Student: The target is a DUF721 domain-containing protein from Cytophagales, or possibly one domain of it: MAGYNKKGSKRNAGISTLKDSIQEMFKEFKLDAKYKETELIKSWPELMGPMIAKRTTKVFIKDKKMFVKLNSAPLKRELSMSRSKILALFHQKFGEILIEDIVFL

The starting binder is a nanobody, numbered sequentially along its chain: DVQLQASGGGSVQAGGSLRLSCVASQNISDFITWGWYRQVPGSQRERVALILGDFIDYAGSVEGRFTISRDNAKNSIYLQMNNLKPEDSAVYYCRAYYRRSYWGQGTQVTVSS

In silico complex, binder last:
């Protein structure tokens, strides 16, 4: 008989499972984006070392840009002249372009 | 009141190597920026290599040929210069930055064809 829909009905259990699967996909998507953002922020002190990290007060990601606040104007000037090299370090570490610019505050 | 002593310059043939040294009178871990600069007569000093903690940057003209390094135990910064070219001939200065710049006296590098 029409055991398709009734027995192990994928459409009814599938609608409930699809809703759960969509919510799980959103959760995985948010966790993956959060993970990548966390890894990017964590990479700043790893790539630049403890001396620069000690003088960094804030790092955040917005619109594929990394914003770095430094508590040393001379350090900010020196790093601004090496922006291209810093971007290359991030590209090399991640094997893809996750940020397109670095902005020093 | 930091004193920097640069040495290791000399004359070499093109393709040769030299290692410059810069000894600081104070612990170099206290400085934010270390670097090597060079100057030919009539020109401004140009940055050759920069070290900021673990971050390192080179001028494009020396990338792959020069290596900056430091040895905290010897209170020293080095510039290993390989595959030298006549256009690398200059007076080389080491620089340390902490609130202001401190400069070594310079050491002459001459590369003949």

Where do they meet?

Tutor: On a mostly helical patch of the target, where hydrophobic M48, M51, I52, L75, L79, I86 and L89 lie alongside polar E78, S82 and K85. The nanobody reaches it with all three CDR loops and the framework's R47. All structures and binding effects here are computed, not measured, and may be mistaken.

Student: How is binding affected by D57Y?

Tutor: Very negatively, in the prediction. The binder's D57, in CDR2, hydrogen-bonds to the target's S82 and rests against S82 and K85. With tyrosine, no reliable binding arrangement emerges. The ring may be too bulky, and it removes a negative charge near a lysine.

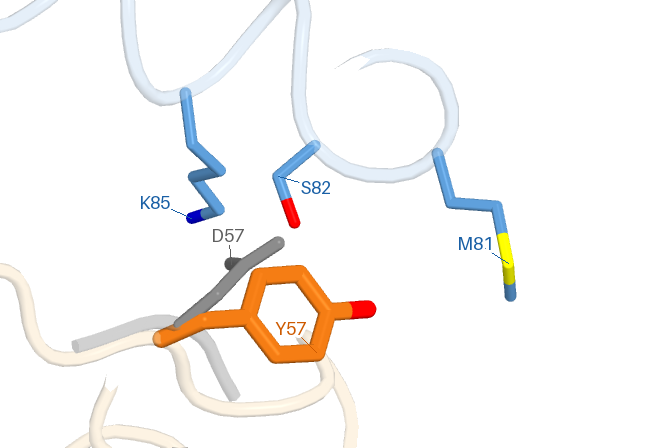
D57Y near the target's M81, S82 and K85, with the old side chain gray, the new one orange and target residues blue. In every panel, a dashed line is a polar contact in that particular model; only those that persist from model to model count as bonds in the text.

Student: Does the D57I variant hold onto the target as well as before?

Tutor: No, its predicted hold is far weaker, and its placement is uncertain. Isoleucine is much smaller than tyrosine, so ring bulk cannot be the whole story. Its side chain cannot hydrogen-bond to the target's S82, which suggests that polar chemistry matters here.

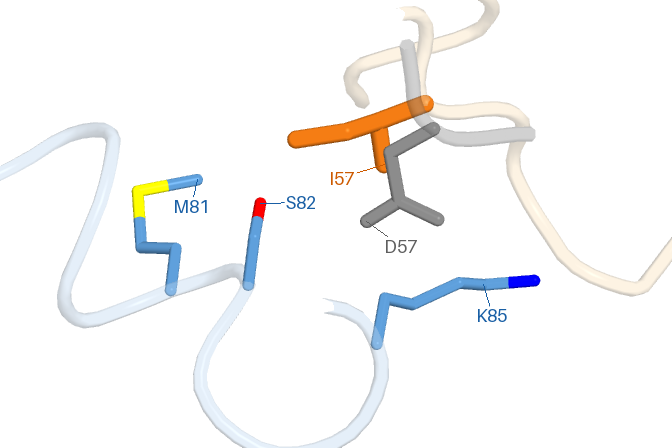
D57I with the target's M81, S82 and K85.

Student: Is the F55E variant a weaker or stronger partner?

Tutor: Far weaker, the prediction says. The binder's F55, in CDR2, nestles among the target's M48, L79, S82, K85, I86 and L89. Glutamate yields no trustworthy complex, probably because it trades a well-packed ring for a charge that is costly to bury among greasy side chains.

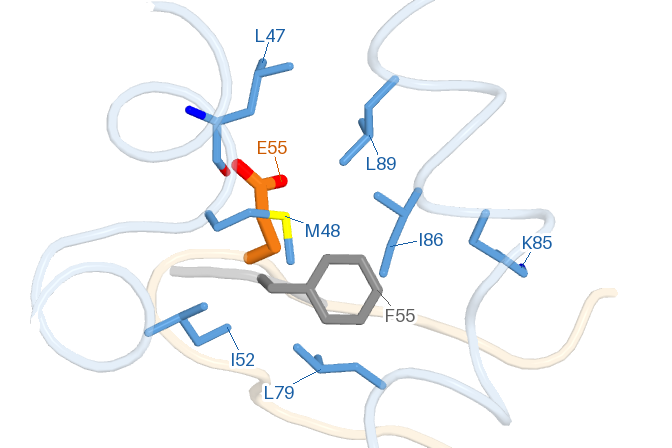
F55E with target residues including M48, L79, I86 and L89.

Student: Is I32V an improvement over the incumbent, our best design so far?

Tutor: No, it is predicted to be on par, so the incumbent stays. The binder's I32, in CDR1, lies against the target's R55 and L75, whereas the shorter valine only grazes M51. The binder's L52 also loses contact with the target's L75 and L79, while the binder's F55 picks up the target's I52. The packing seems able to adjust at little net cost.

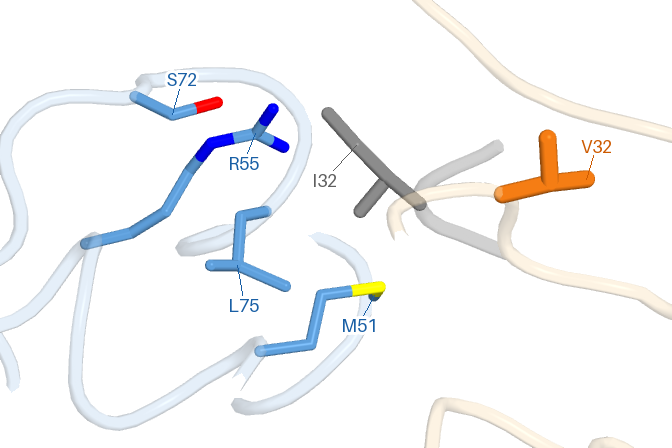
I32V with the target's M51, R55, S72 and L75.

Student: Does L52Y favour binding or disfavour it?

Tutor: It strongly disfavours it, by prediction. The binder's L52, in CDR2, fits against the target's M51, I52, L75 and L79, all hydrophobic. The tyrosine variant cannot be placed with confidence. A longer, rigid side chain tipped with a hydroxyl plausibly crowds this space.

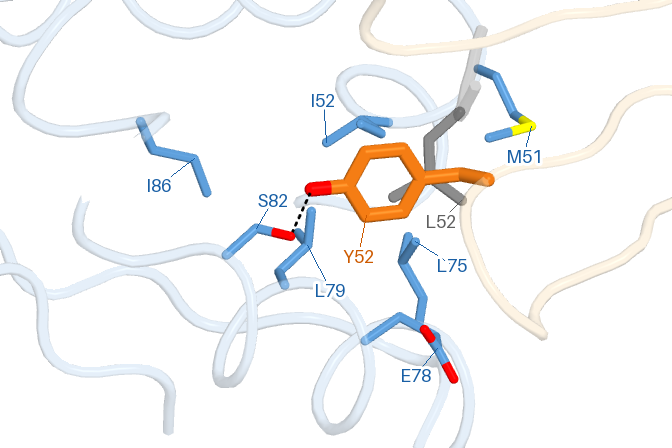
L52Y with target residues including M51, I52, L75 and L79.

Student: What does F31W do to binding?

Tutor: It is expected to harm it greatly. The binder's F31, in CDR1, merely brushes the target's M51, yet tryptophan leaves no dependable complex. So light a contact doesn't explain the result. Perhaps the larger ring disturbs the loop's shape.

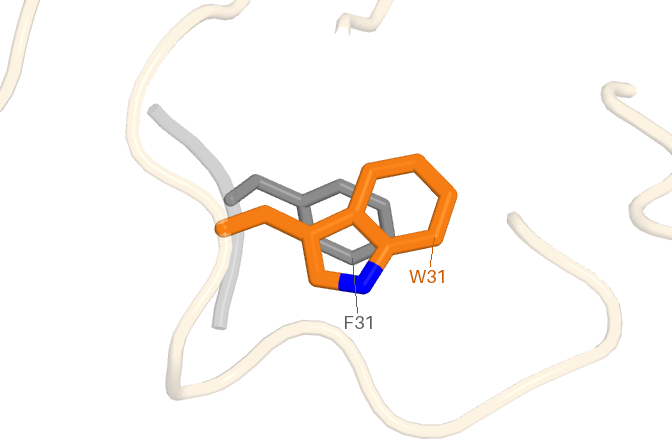
F31W, with no target residue close enough to be drawn.

Student: With I56T, does the binder hold on as well as before?

Tutor: Yes, and even better in the prediction, so I56T is carried forward. At this CDR2 position, both isoleucine and threonine only skim the target's K85, and the binder's R47 actually loses its salt bridge to the target's E78. The contacts don't account for the gain. Threonine keeps isoleucine's branched shape while adding polarity, which may suit the loop.

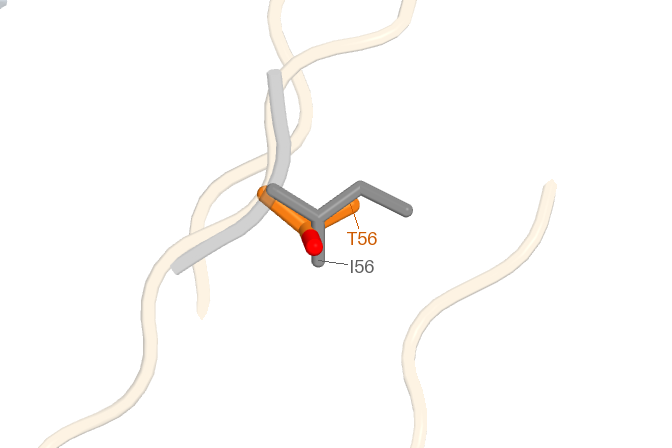
I56T, with no target residue near enough to be shown.

Student: Does F55I make a weaker or stronger partner?

Tutor: A much weaker one, it appears from the modelling. In the incumbent, the binder's F55 touches the target's I52 as well as its earlier neighbours. Isoleucine gives no convincing arrangement, so being hydrophobic is evidently not enough. The pocket probably needs the reach and flat face of the ring.

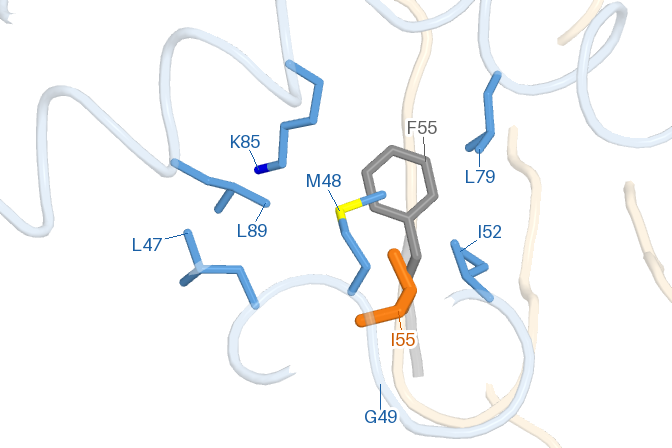
F55I laid onto the earlier design's pose, with target residues including M48, I52, L79 and L89.

Student: Does D54G improve on the incumbent?

Tutor: No, it is a large predicted step backward. The binder's D54, in CDR2, now only grazes the target's M48, G49 and P50, and glycine just brushes the target's L47. The binder's I32 gains contact with the target's I52, and the binder's R47 reaches M81 and regains its salt bridge to E78. But the binder's F55 loses the target's L79. Glycine may loosen the loop that positions that ring.

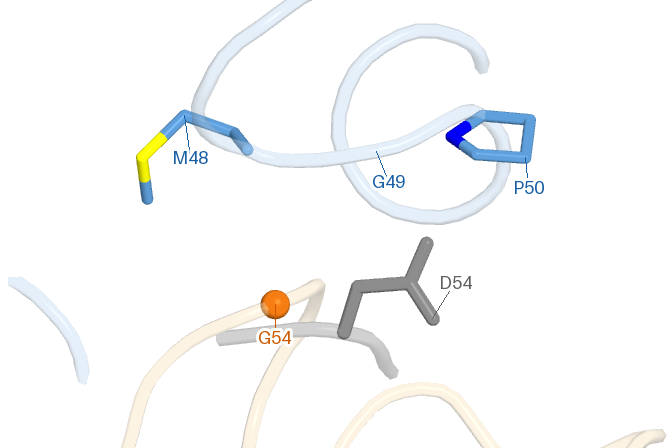
D54G with the target's M48, G49 and P50.

Student: Is binding favoured or disfavoured by Y97P?

Tutor: Heavily disfavoured, according to the prediction. The binder's Y97, in CDR3, leans on the target's P74, a common pairing of aromatic and proline rings. With proline in the binder, no clear complex results. The change removes the aromatic surface and constrains the backbone, and either could be responsible.

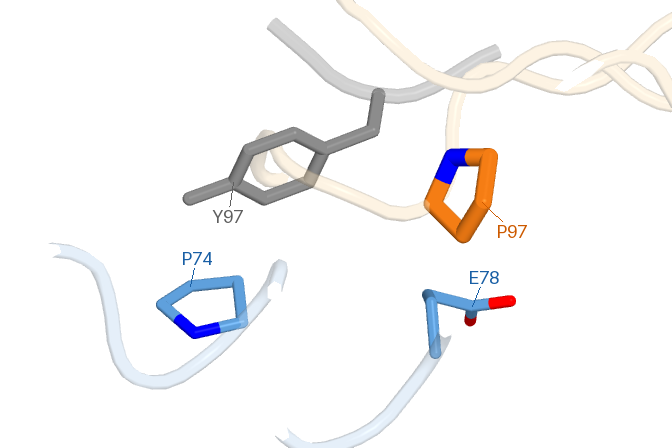
Y97P with the target's P74 and E78.

Student: How does F55Y affect binding?

Tutor: Very negatively, as computed, with no reliable placement on the target. Tyrosine adds only a hydroxyl to the binder's ring, but that ring sits among the target's M48, I52, L79, I86 and L89. The hydroxyl may find neither room nor a hydrogen-bonding partner.

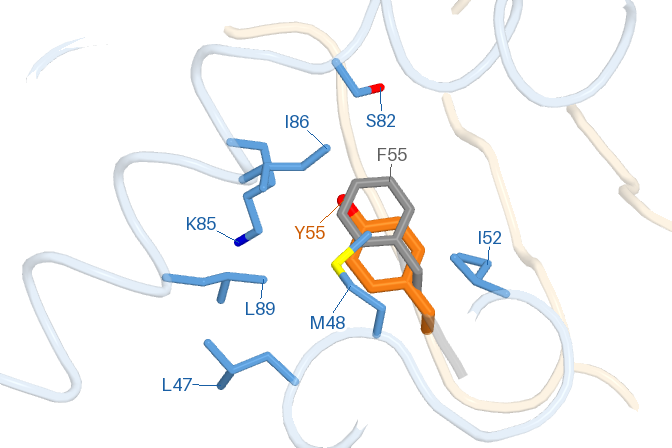
F55Y laid onto the earlier design's pose, with target residues including M48, I52, I86 and L89.

Student: Does the D57Q variant keep its grip as well as the incumbent?

Tutor: No, its predicted grip is far poorer, and how it would sit is unclear. Glutamine could in principle hydrogen-bond to the target's S82 as aspartate does, but it is longer and neutral. Taken with tyrosine and isoleucine, this suggests the position needs aspartate's short reach, its charge near the target's K85, or both.

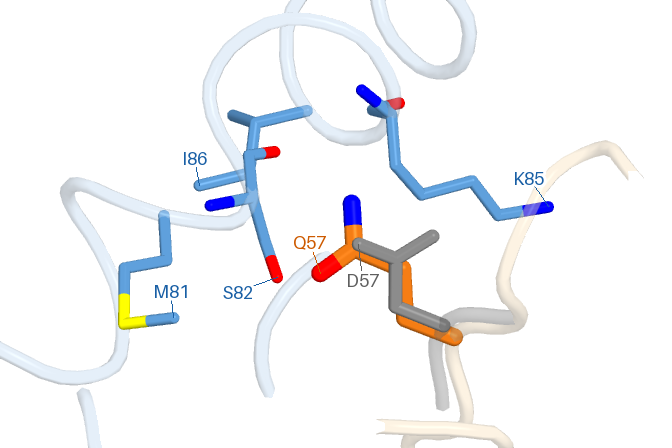
D57Q laid onto the earlier design's pose, with the target's M81, S82, K85 and I86.

Student: Is the R95F variant a stronger partner or a weaker one?

Tutor: Weaker, the modelling suggests. The binder's R95, in CDR3, forms a salt bridge with the target's E78, though it also lies near the like-charged R77. Phenylalanine makes no consistent contact with the target, and the binder sits differently. The salt bridge seems worth more than any relief from repulsion.

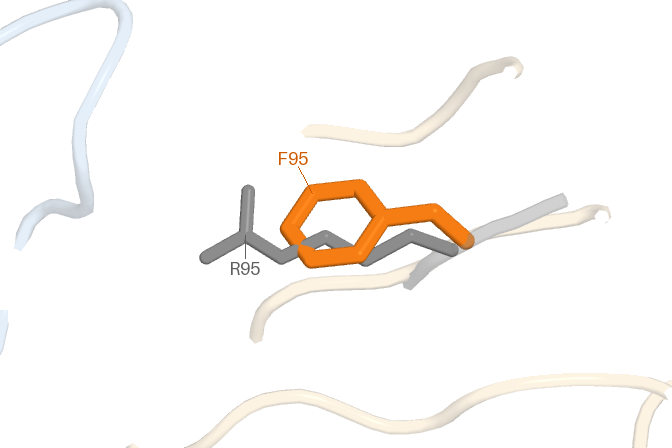
R95F with the old binder laid onto the new pose, and no target residue close enough to be drawn.

Student: Is F55W an improvement on the incumbent?

Tutor: No, it is predicted to be far worse. The binder adopts a different orientation, with tryptophan against the target's I52, P74 and L75. Of phenylalanine's neighbours, only I52 remains. The double ring is probably too large for the original pocket, which seems particular about both shape and polarity.

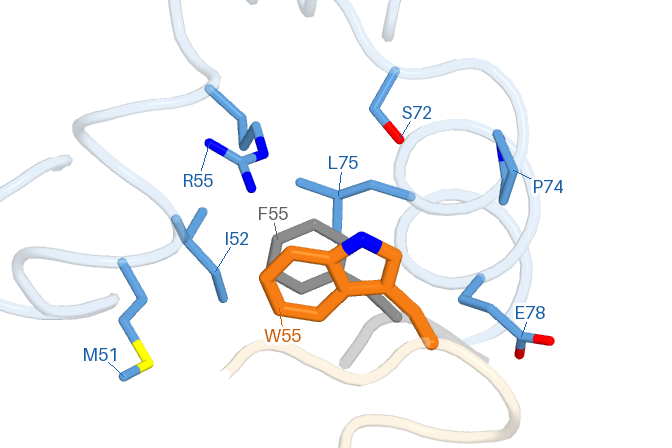
F55W with the old binder laid onto the new pose, and target residues including I52, P74 and L75.

Student: Does G53L favour binding or work against it?

Tutor: It works strongly against predicted binding. The binder's G53, in CDR2, lightly touches the target's M51, and leucine gives no credible complex. There may be no room for a large side chain, or the turn may need backbone angles that glycine adopts most easily.

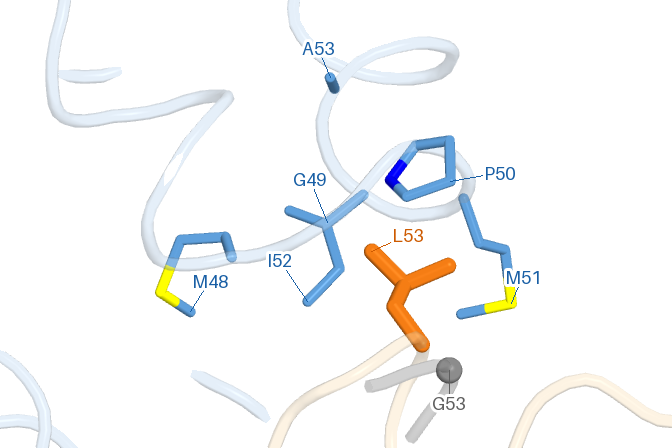
G53L laid onto the earlier design's pose, with target residues including M48, G49, P50 and M51.

Student: How is binding affected by T33S?

Tutor: Very positively, in the prediction, and this variant becomes the incumbent, keeping I56T. The binder's T33, in CDR1, rests against the target's E78. Serine keeps that contact and adds a hydrogen bond to it. Shedding the methyl group probably frees the hydroxyl to point toward the carboxylate.

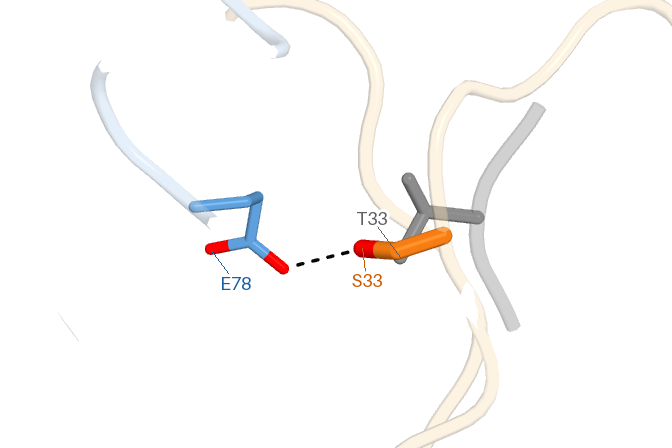
T33S with the target's E78.

Student: With D54G made on this incumbent, does the binder hold on as well?

Tutor: No, it is expected to hold far less well. Aspartate skims the target's M48, G49 and P50, and glycine only M48. The binder's I32 gains the target's R55, but three packing contacts go: binder S33 with target E78, binder L52 with target M51, and binder F55 with target I52. Both D54G variants lose some F55 packing, consistent with aspartate supporting the loop's shape.

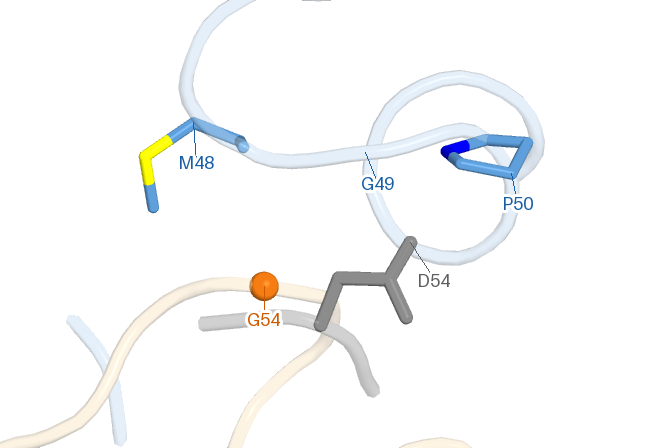
D54G in the T33S background, with the target's M48, G49 and P50.

Student: Which design is best overall?

Tutor: T33S/I56T, predicted to bind far better than the start, with a confidently modelled interface: DVQLQASGGGSVQAGGSLRLSCVASQNISDFISWGWYRQVPGSQRERVALILGDFTDYAGSVEGRFTISRDNAKNSIYLQMNNLKPEDSAVYYCRAYYRRSYWGQGTQVTVSS

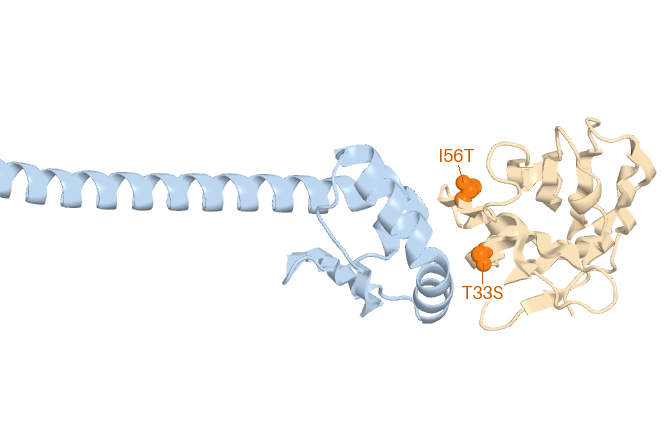
The whole final complex, with the target pale blue, the binder pale orange and the side chains that differ from the start as orange spheres.

Student: So what does this target want from a binder?

Tutor: The predictions favour a closely fitted hydrophobic centre. That means phenylalanine at binder position 55, among the target's M48, I52, L79, I86 and L89, and leucine at 52, against the target's M51, I52, L75 and L79. Binder position 32 accepts isoleucine or valine.

Around that centre, they favour well-matched polar groups. The target's E78 takes a hydrogen bond from the binder's S33 and a salt bridge from R95, while the binder's Y97 covers the target's P74 and E78. The target's S82 hydrogen-bonds to the binder's D57 and R47, and its K85 pairs with the binder's framework E63, though neither R47 nor E63 is varied here.

They also favour G53, D54 and T56 in the binder's CDR2, despite their light contacts. They argue against replacing F55 or D57, even with similar residues, and against extra bulk at 31, 52 or 53, glycine at 54, losing the arginine at 95, or proline at 97.